User: The target is a tetratricopeptide repeat-containing protein from Flavobacteriaceae.

Target sequence: MNREDFFESLDADNPPEDFAPALKVLWHDAQEDWEAAHDIAQDMPDNLGSWLHGYLHLKEGDRWNAAYWYRQANQPFPESGITAEFDRLLEYLLNT

Starting nanobody, numbered sequentially along the chain: QVQLVESGGGLVQAGGSLRLSCAASGFTFIPLRDRWYRQAPGKEREWVAAIKVSSGETYYADSVKGRFTISRDNAKNTVYLQMNSLKPEDTAVYYCNVFAVYRGIRAVRYWGQGTQVTVSA

Predicted starting complex, target first:
């Protein structure tokens, strides 16, 4: 699946059932549904879950909490803004 | 700021044809799918046709298949609805709708203000 396919999926009411949890987080985030995105991310046990969790706190302006989760994820704290970080996450997910 | 302007509506006799246009203006969005809807007096808005911007793939409601054709001019950022073999039951206000990505991360939908199509017996 490519970037265009991801964005076209946003036209539906629900994420595609075959999306992995991480991709569903970004799907809900792109719909501006922070709580649905956060609910999935907080239940993910791995470093990818921590990365998404940190991103969502960064988006809401909670930089202290975001920094904690970025450390847990072993990911650099973003310096290029929220749009660039969304893009970095999406490209990561689409290439793995 | 995105603006959608429909045009091409009017009065036509049954069996006739009209071509609707919807010109999109503004920047900072990437259109993915354009749609036409219609709303007859006293009825709910109903979907008519859609086109995927990337592939050009088209889709139609059963009531208009074979009579209506949706198309897009990507250079003009304009979507068209060619309506042939018009029937009185096609009388409605026709709306274009654009599904797009705003600022690279946000799903957005824009609506035009509508154009009247009246088909007389």
């Amino acid at each position: 699946m490519n970037r265009e396919d991801f964005f076209e999926s946003l036209d539906a009411d629900n994420p595609p059932e075959d999306f992995a949890p991480a991709l569903k987080v970004l799907w809900h985030d792109a719909q501006e549904d922070w709580e649905a995105a956060h609910d999935i991310a907080q239940d993910m046990p791995d470093n990818l879950g921590s990365w998404l969790h940190g991103y969502l706190h960064l988006k809401e302006g909670d930089r202290w909490n975001a920094a904690y989760w970025y450390r847990q994820a072993n990911q650099p704290f973003p310096e290029s803004g929220i749009t660039a970080e969304f893009d970095r996450l999406l490209e990561y997910l689409l290439n793995t | 700021q995105v603006q959608l302007v429909e045009s091409g509506g009017g009065l036509v006799q049954a069996g006739g044809s009209l071509r609707l246009s919807c010109a999109a203006s503004g920047f900072t969005f990437i259109p993915l799918r354009d749609r036409w809807y219609r709303q007859a007096p006293g009825k709910e808005r109903e979907w008519v046709a859609a086109i995927k911007v990337s592939s050009g793939e088209t889709y139609y409601a059963d009531s208009v298949k074979g009579r209506f054709t949706i198309s897009r001019d990507n250079a003009k950022n304009t979507v068209y609805l060619q309506m042939n073999s018009l029937k009185p039951e096609d009388t409605a206000v026709y709306y274009c709708n654009v599904f797009a990505v705003y600022r690279g991360i946000r799903a957005v939908r824009y609506w035009g203000q509508g154009t009247q199509v009246t088909v007389s017996a």

Advisor: All structures and outcomes here are computed predictions, not experimental measurements.

User: The first step is K52->R/E57->S/I105->V in the binder. In CDR2, K52 salt-bridges target E8 and E57 has no steady contact; in CDR3, I105 rests against target T83 and F86. Does the binder become less sticky?

Advisor: Yes, it is predicted to be less sticky, so the starting design remains the incumbent. No reliable pose emerges. Valine may fill the space beside target F86 less well, but any of the three replacements could be responsible.

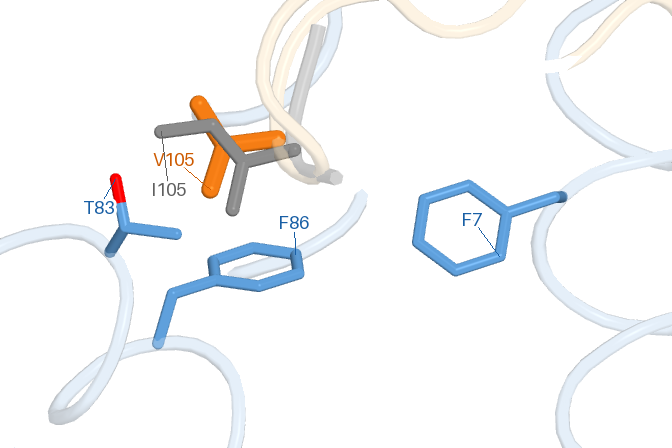
Binder I105->V near target F7, T83 and F86, with the old side chain gray, the new one orange and target residues blue. Throughout, dashed lines are the polar contacts of just the one model drawn; a bond that most other predictions lack is treated as absent in the text.

User: In CDR1, L32 touches target F7 and E8, and R33 salt-bridges target D11. In CDR3, F99 lies against target L10 and D11. Does L32->M/R33->N/F99->L improve complementarity?

Advisor: No, predicted binding worsens greatly, and the incumbent stays. The variant cannot be placed with confidence. Removing both a positive charge and an aromatic ring around target D11 plausibly undermines that part of the interface.

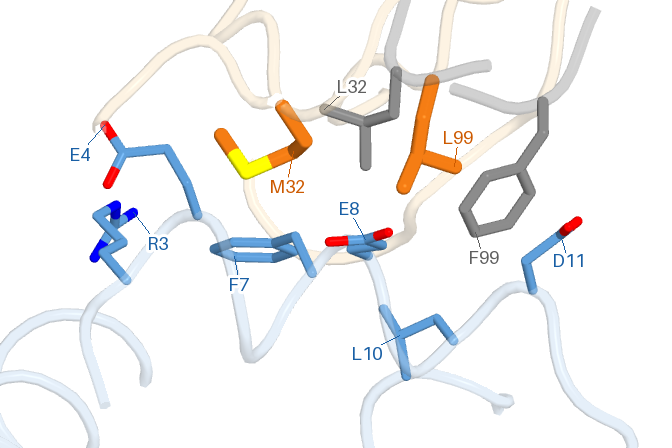
Binder F99->L and L32->M with target R3, E4, F7, E8, L10 and D11.

User: Is L32->Y/S54->R/V108->R harmful or helpful? Binder L32 touches target F7 and E8, S54 in CDR2 hydrogen-bonds to target E8, and V108 in CDR3 has no steady partner.

Advisor: Helpful, by prediction, and this becomes the incumbent. Y32 keeps leucine's packing and adds a hydrogen bond to target E4. R54 lies against target E4 and salt-bridges D5 and E8, while binder R108 pairs with target E32. Matching this acidic surface probably outweighs the losses: binder K52's packing against target E8, and hydrogen bonds from binder G104 to target R3 and binder R109 to the target's D11 backbone.

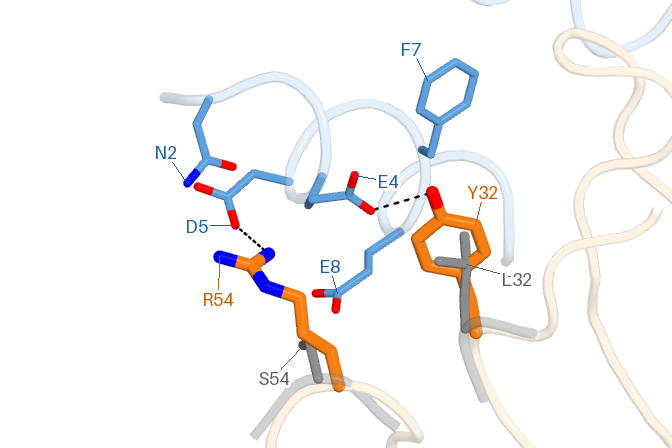
Binder L32->Y and S54->R with target N2, E4, D5, F7 and E8.

User: V101 in CDR3 sits against target F7. Evaluate V101->S against the incumbent.

Advisor: It probably underperforms by a wide margin and is dropped. No dependable pose is found. Small, polar serine is likely a poor substitute for valine's methyl groups beside an aromatic ring.

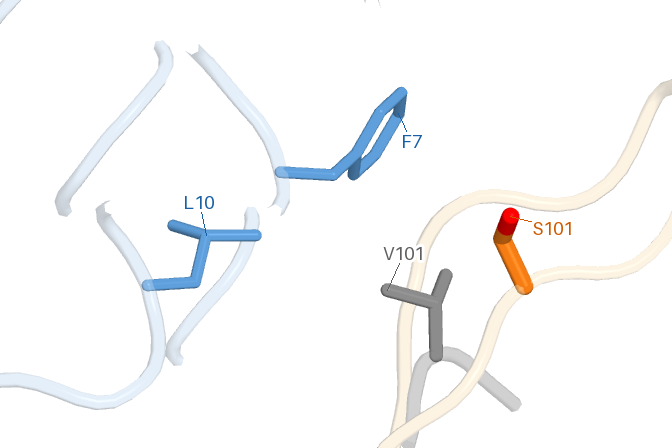
Binder V101->S with target F7 and L10.

User: Y102 in CDR3 makes no steady target contact. With Y102->D, does the binder become less sticky?

Advisor: No, it is predicted to become stickier, and D102 is carried forward. The aspartate has no steady contact either, but binder I105 now reaches target F7, and binder R109 packs against target D11 and regains the hydrogen bond to its backbone. The benefit may come indirectly, through the loop's shape.

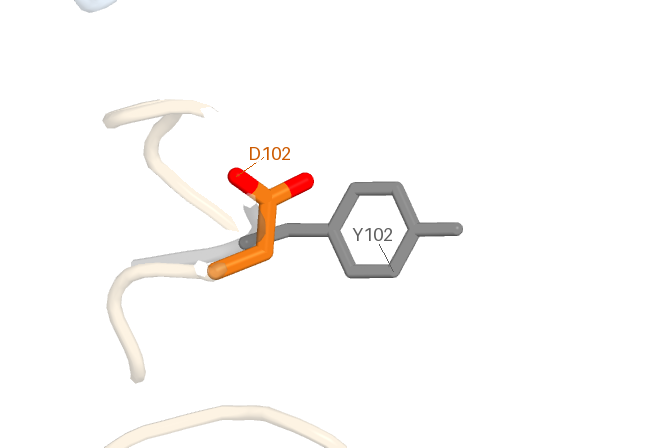
Binder Y102->D, with no target residue close enough to draw.

User: In CDR3, G104 grazes target T83, while A107 touches target L10 and shares a backbone hydrogen bond with target A30. Binder R109 lies against target D11 and hydrogen-bonds to the L10 and D11 backbone. Does G104->T/A107->W/R109->H improve complementarity?

Advisor: No, modelled binding is far worse, and the incumbent stands. Without a trustworthy pose the cause is uncertain: tryptophan may crowd the backbone pairing, and histidine lacks arginine's reach and dependable charge.

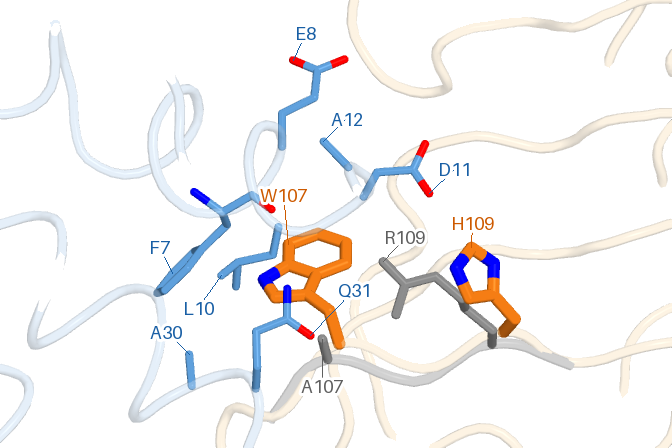
Binder A107->W and R109->H, overlaid on the earlier pose, with target F7, E8, L10, D11, A12, A30 and Q31.

User: Is R35->T/R106->Y/A107->L harmful or helpful? R35 in CDR1 salt-bridges target D11, R106 in CDR3 salt-bridges target E32, and binder A107 meets target L10 and A30.

Advisor: Very harmful, apparently, so none is kept. The prediction settles on no clear pose. Two charges that paired with target acids disappear, and binder position 107 again grows bulkier; either could account for the decline.

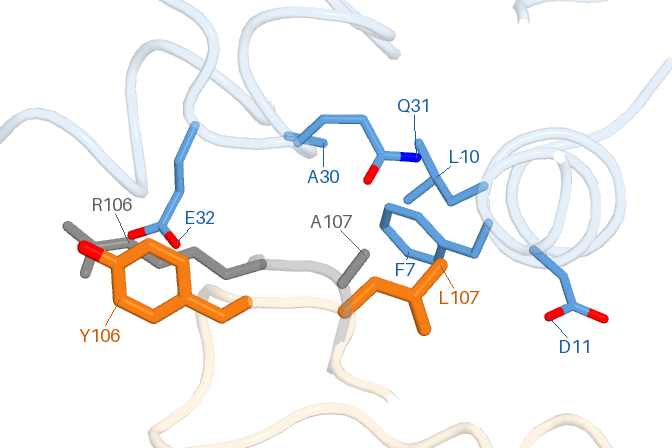
Binder R106->Y and A107->L, overlaid on the earlier pose, with target F7, L10, D11, A30, Q31 and E32.

User: Binder K52 now has no steady contact, R54 engages target E4, D5 and E8, and binder R109 holds target L10 and D11. Evaluate K52->R/R54->S/R109->Y.

Advisor: It probably underperforms the incumbent, which stays. R52 salt-bridges target E8, S54 hydrogen-bonds to that same glutamate, and Y109 packs against and hydrogen-bonds to target D11. These seem not to repay the loss of R54's salt bridges, R109's hydrogen bond to target L10 and binder Y32's to target E4.

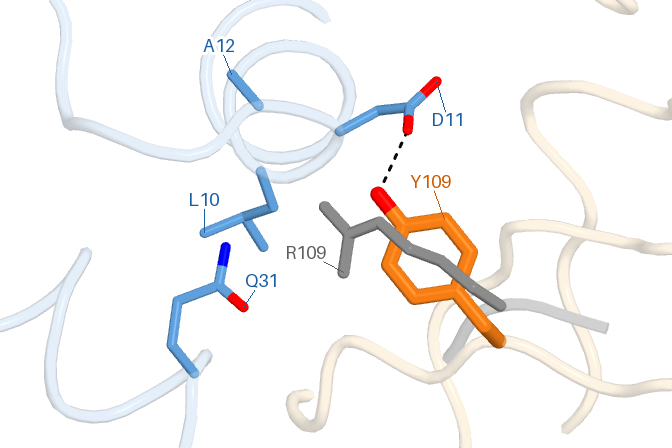
Binder R109->Y with target L10, D11, A12 and Q31.

User: Back to binder V101, against target F7. With V101->L, does the binder become less sticky?

Advisor: Yes, far less sticky in the prediction, so valine stays. There is no convincing pose. Since serine also fares badly, the site seems to need both nonpolar character and valine's compact, beta-branched shape.

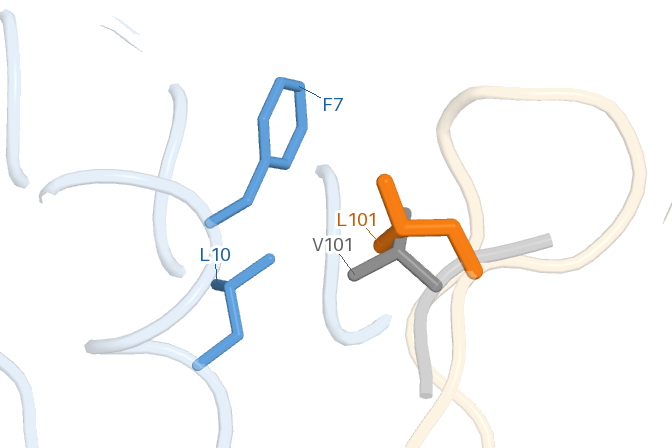
Binder V101->L with target F7 and L10.

User: P31 in CDR1 has no steady target contact. Does P31->I improve the fit?

Advisor: Yes, computed binding improves, and I31 joins the incumbent. It has no steady contact either, and binder R109 loses its packing against target D11, so the contacts do not explain the gain. Removing proline might let CDR1 settle differently.

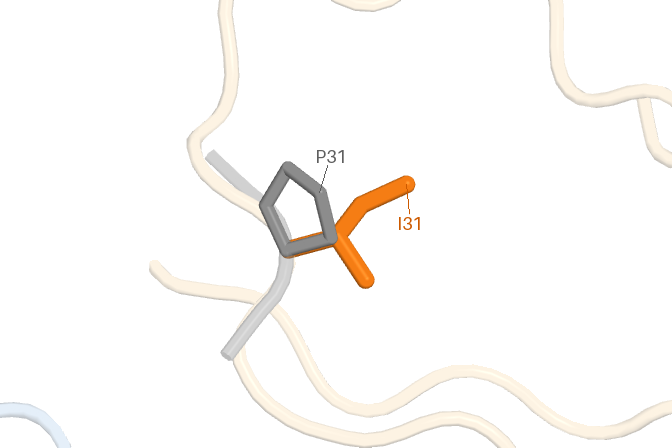
Binder P31->I, with no target residue near enough to show.

User: Is I105->P/R106->D/R109->K harmful or helpful? Binder I105 covers target F7, T83 and F86, while binder R106 and R109 salt-bridge target E32 and D11, respectively.

Advisor: Strongly harmful, by prediction, and the incumbent is unchanged. No reliable placement results. Aspartate could repel target E32, and proline could distort CDR3 while giving up nonpolar surface, though the effects cannot be separated.

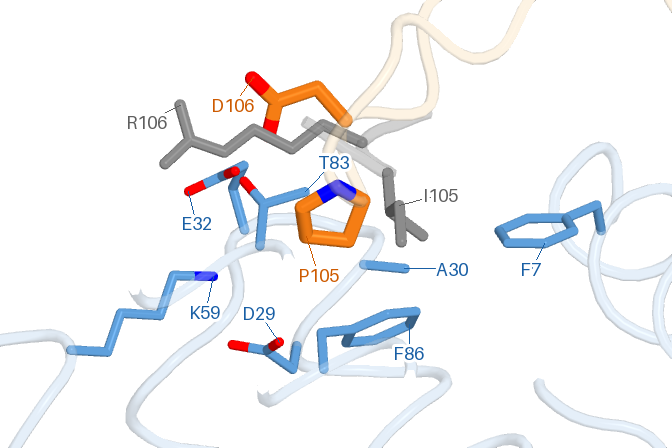
Binder I105->P and R106->D with target F7, D29, A30, E32, K59, T83 and F86.

User: Binder R54 lies along target E4 and salt-bridges target D5 and E8. Evaluate R54->K.

Advisor: It probably underperforms the incumbent, so arginine stays. Lysine keeps the packing against target E4 but loses both salt bridges. Charge alone seems insufficient: arginine's broad guanidinium group can span two carboxylates more readily than lysine's single amine.

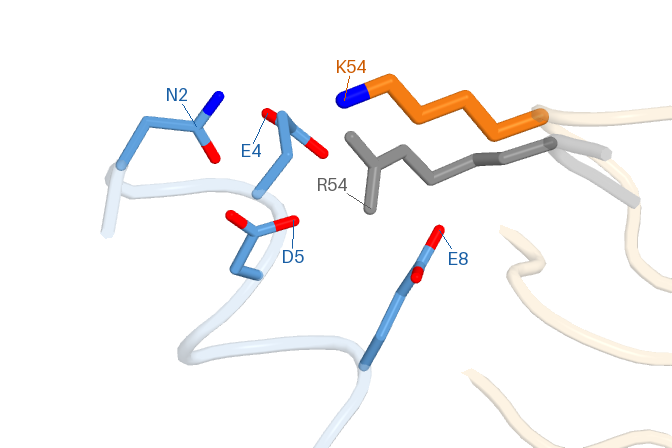
Binder R54->K with target N2, E4, D5 and E8.

User: Binder F99 touches target L10 and D11, binder V101 touches target F7, and binder R109 pairs with target D11. With F99->Y/V101->F/R109->L, is the binder less sticky?

Advisor: Yes, it is expected to be much less sticky and is set aside. Its pose is unresolved. Phenylalanine may overfill position 101, where even leucine is poorly tolerated, and L109 cannot form a salt bridge.

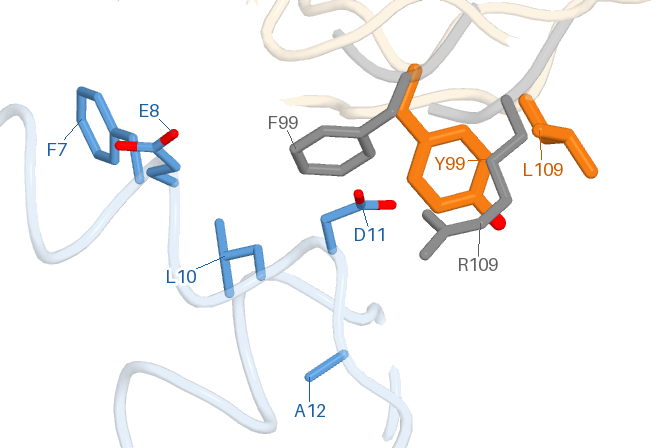
Binder F99->Y and R109->L, overlaid on the earlier pose, with target F7, E8, L10, D11 and A12.

User: Binder R54 salt-bridges target D5 and E8, while binder R108 and R109 pair with target E32 and D11. Does R54->S/R108->E/R109->K improve complementarity?

Advisor: No, predicted binding worsens sharply, and the incumbent holds. K109 still salt-bridges target D11, but S54 only hydrogen-bonds to target E8, and E108 has no steady partner. Binder Y32 loses target E4 and binder I105 loses target F7, although binder K52 and F99 pick up target E8. Shedding positive charge against an acidic surface is the likely problem.

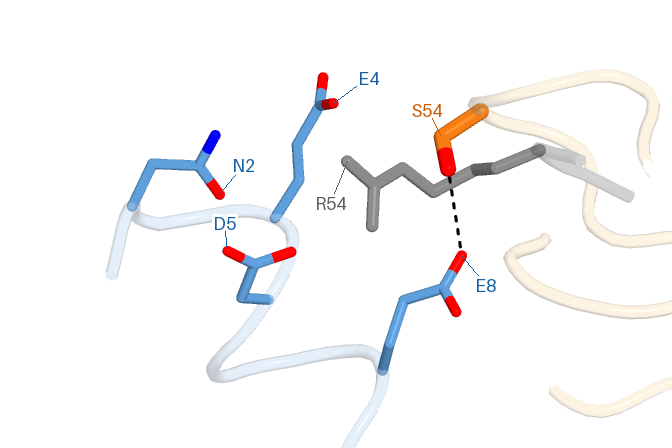
Binder R54->S with target N2, E4, D5 and E8.

User: E57 in CDR2 has no steady target contact. Is E57->S alone harmful or helpful?

Advisor: Harmful, apparently, so glutamate stays. Serine has no steady modelled contact either, leaving the result unexplained. It may have contributed to the first step's decline, and it suggests that removing a negative charge is not automatically useful here.

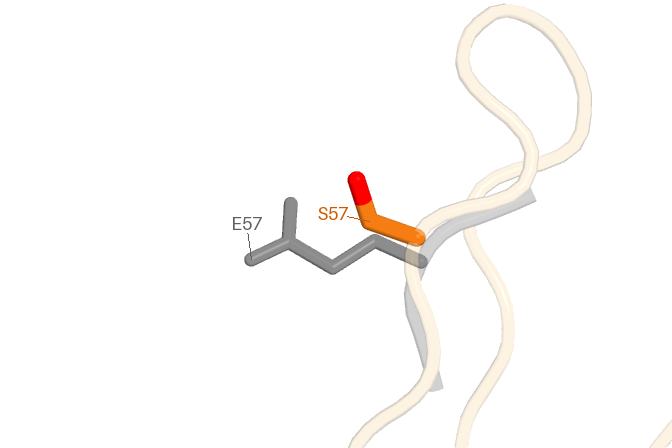
Binder E57->S, with no target residue close enough to draw.

User: R33 in CDR1 salt-bridges target D11. Evaluate R33->G.

Advisor: It probably falls far short of the incumbent and is discarded. Glycine only brushes target D11, and a new hydrogen bond from binder R35 to that residue's backbone does not compensate. The lost salt bridge likely matters, though glycine may also loosen the loop.

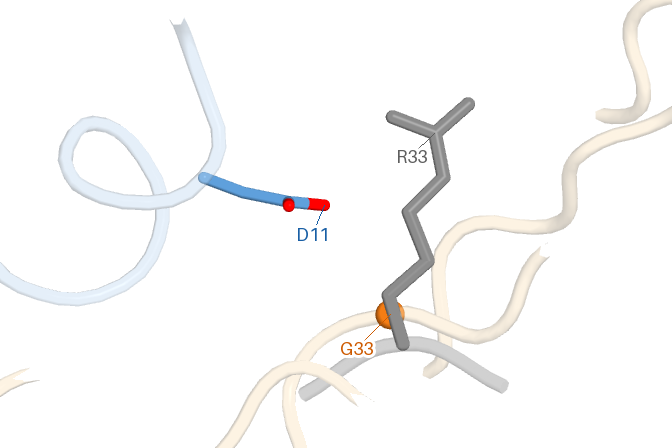
Binder R33->G with target D11.

User: Binder F99 rests against target L10 and D11. With F99->Y alone, does the binder become less sticky?

Advisor: Yes, predicted stickiness drops steeply, and phenylalanine stays. No credible pose remains. Tyrosine adds only a hydroxyl, so there may be no room or hydrogen-bonding partner for it. This replacement could also have contributed to the result for F99->Y/V101->F/R109->L.

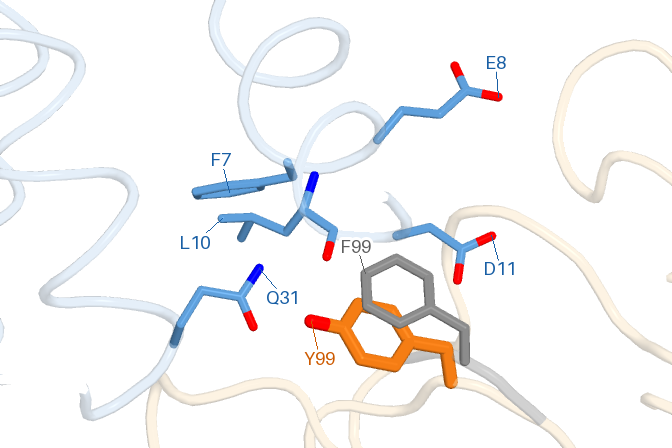
Binder F99->Y, overlaid on the earlier pose, with target F7, E8, L10, D11 and Q31.

User: F29 and D34 in CDR1 have no steady target contacts, and R103 in CDR3 just grazes target T83. Does F29->G/D34->M/R103->P improve complementarity?

Advisor: Yes, modelled binding improves, and all three enter the incumbent. G29 and M34 gain no steady contacts, P103 still grazes target T83, and binder R106 loses its salt bridge to target E32. The contacts do not account for the gain; altered loop conformations might, but no single replacement can be credited.

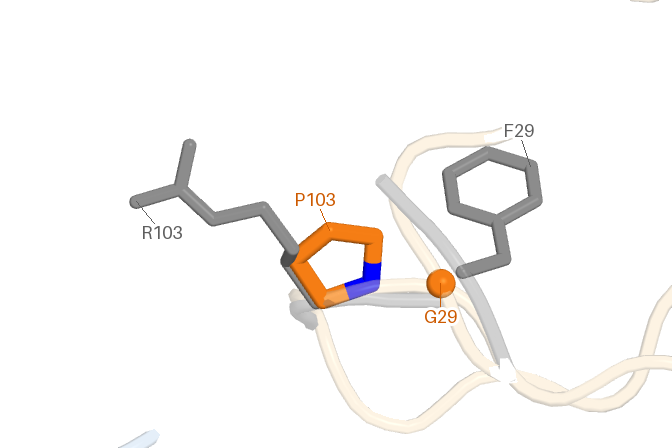
Binder R103->P and F29->G, with no target residue near enough to show.

User: Is Y32->N/F99->H/I105->Y harmful or helpful? Binder Y32 engages target E4, F7 and E8; F99 touches target L10 and D11; and I105 covers target F7, T83 and F86.

Advisor: Very harmful, by prediction, so the incumbent stays. The variant has no well-defined pose. Three packing residues become more polar at once, which may spoil the nonpolar contact around target F7 and L10.

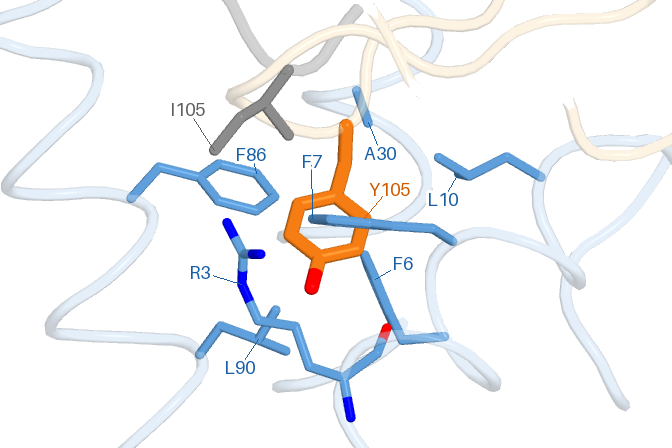
Binder I105->Y, overlaid on the earlier pose, with target R3, F6, F7, L10, A30, F86 and L90.

User: Which design is best overall?

Advisor: The incumbent, carrying F29->G/P31->I/L32->Y/D34->M/S54->R/Y102->D/R103->P/V108->R. It is predicted to bind far better than the start, with a confidently modelled interface.

Its sequence: QVQLVESGGGLVQAGGSLRLSCAASGFTGIIYRMRWYRQAPGKEREWVAAIKVRSGETYYADSVKGRFTISRDNAKNTVYLQMNSLKPEDTAVYYCNVFAVDPGIRARRYWGQGTQVTVSA

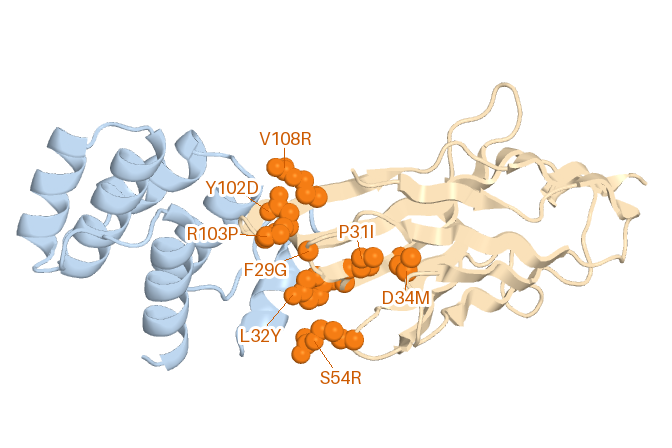
The final complex, with the target pale blue, the binder pale orange and side chains that differ from the start as orange spheres.

User: What does this target want from a binder?

Advisor: The predictions favor closely fitted nonpolar side chains over target F7, L10 and F86, with arginines meeting the surrounding acids.

Binder F99, V101 and I105 supply the packing, joined by Y32, which also hydrogen-bonds to target E4. Shape appears strict, since even tyrosine at 99 or leucine at 101 is strongly disfavored, as is serine at 101. Binder A107 pairs with the backbone of target A30 and is probably best kept small, though larger residues appear only alongside other replacements.

Binder R33, R35 and R109 converge on target D11, binder R54 spans target D5 and E8, and binder R108 salt-bridges target E32, against which binder R106 packs. Single replacements support arginine most directly at 33 and 54.

The predictions favor preserving those charges, avoiding acids opposite target E32 and leaving the packing residues' size and polarity alone. Loop positions without steady contacts, such as binder 31 and 102, offer room for gains, although E57->S shows that such positions can also carry a cost.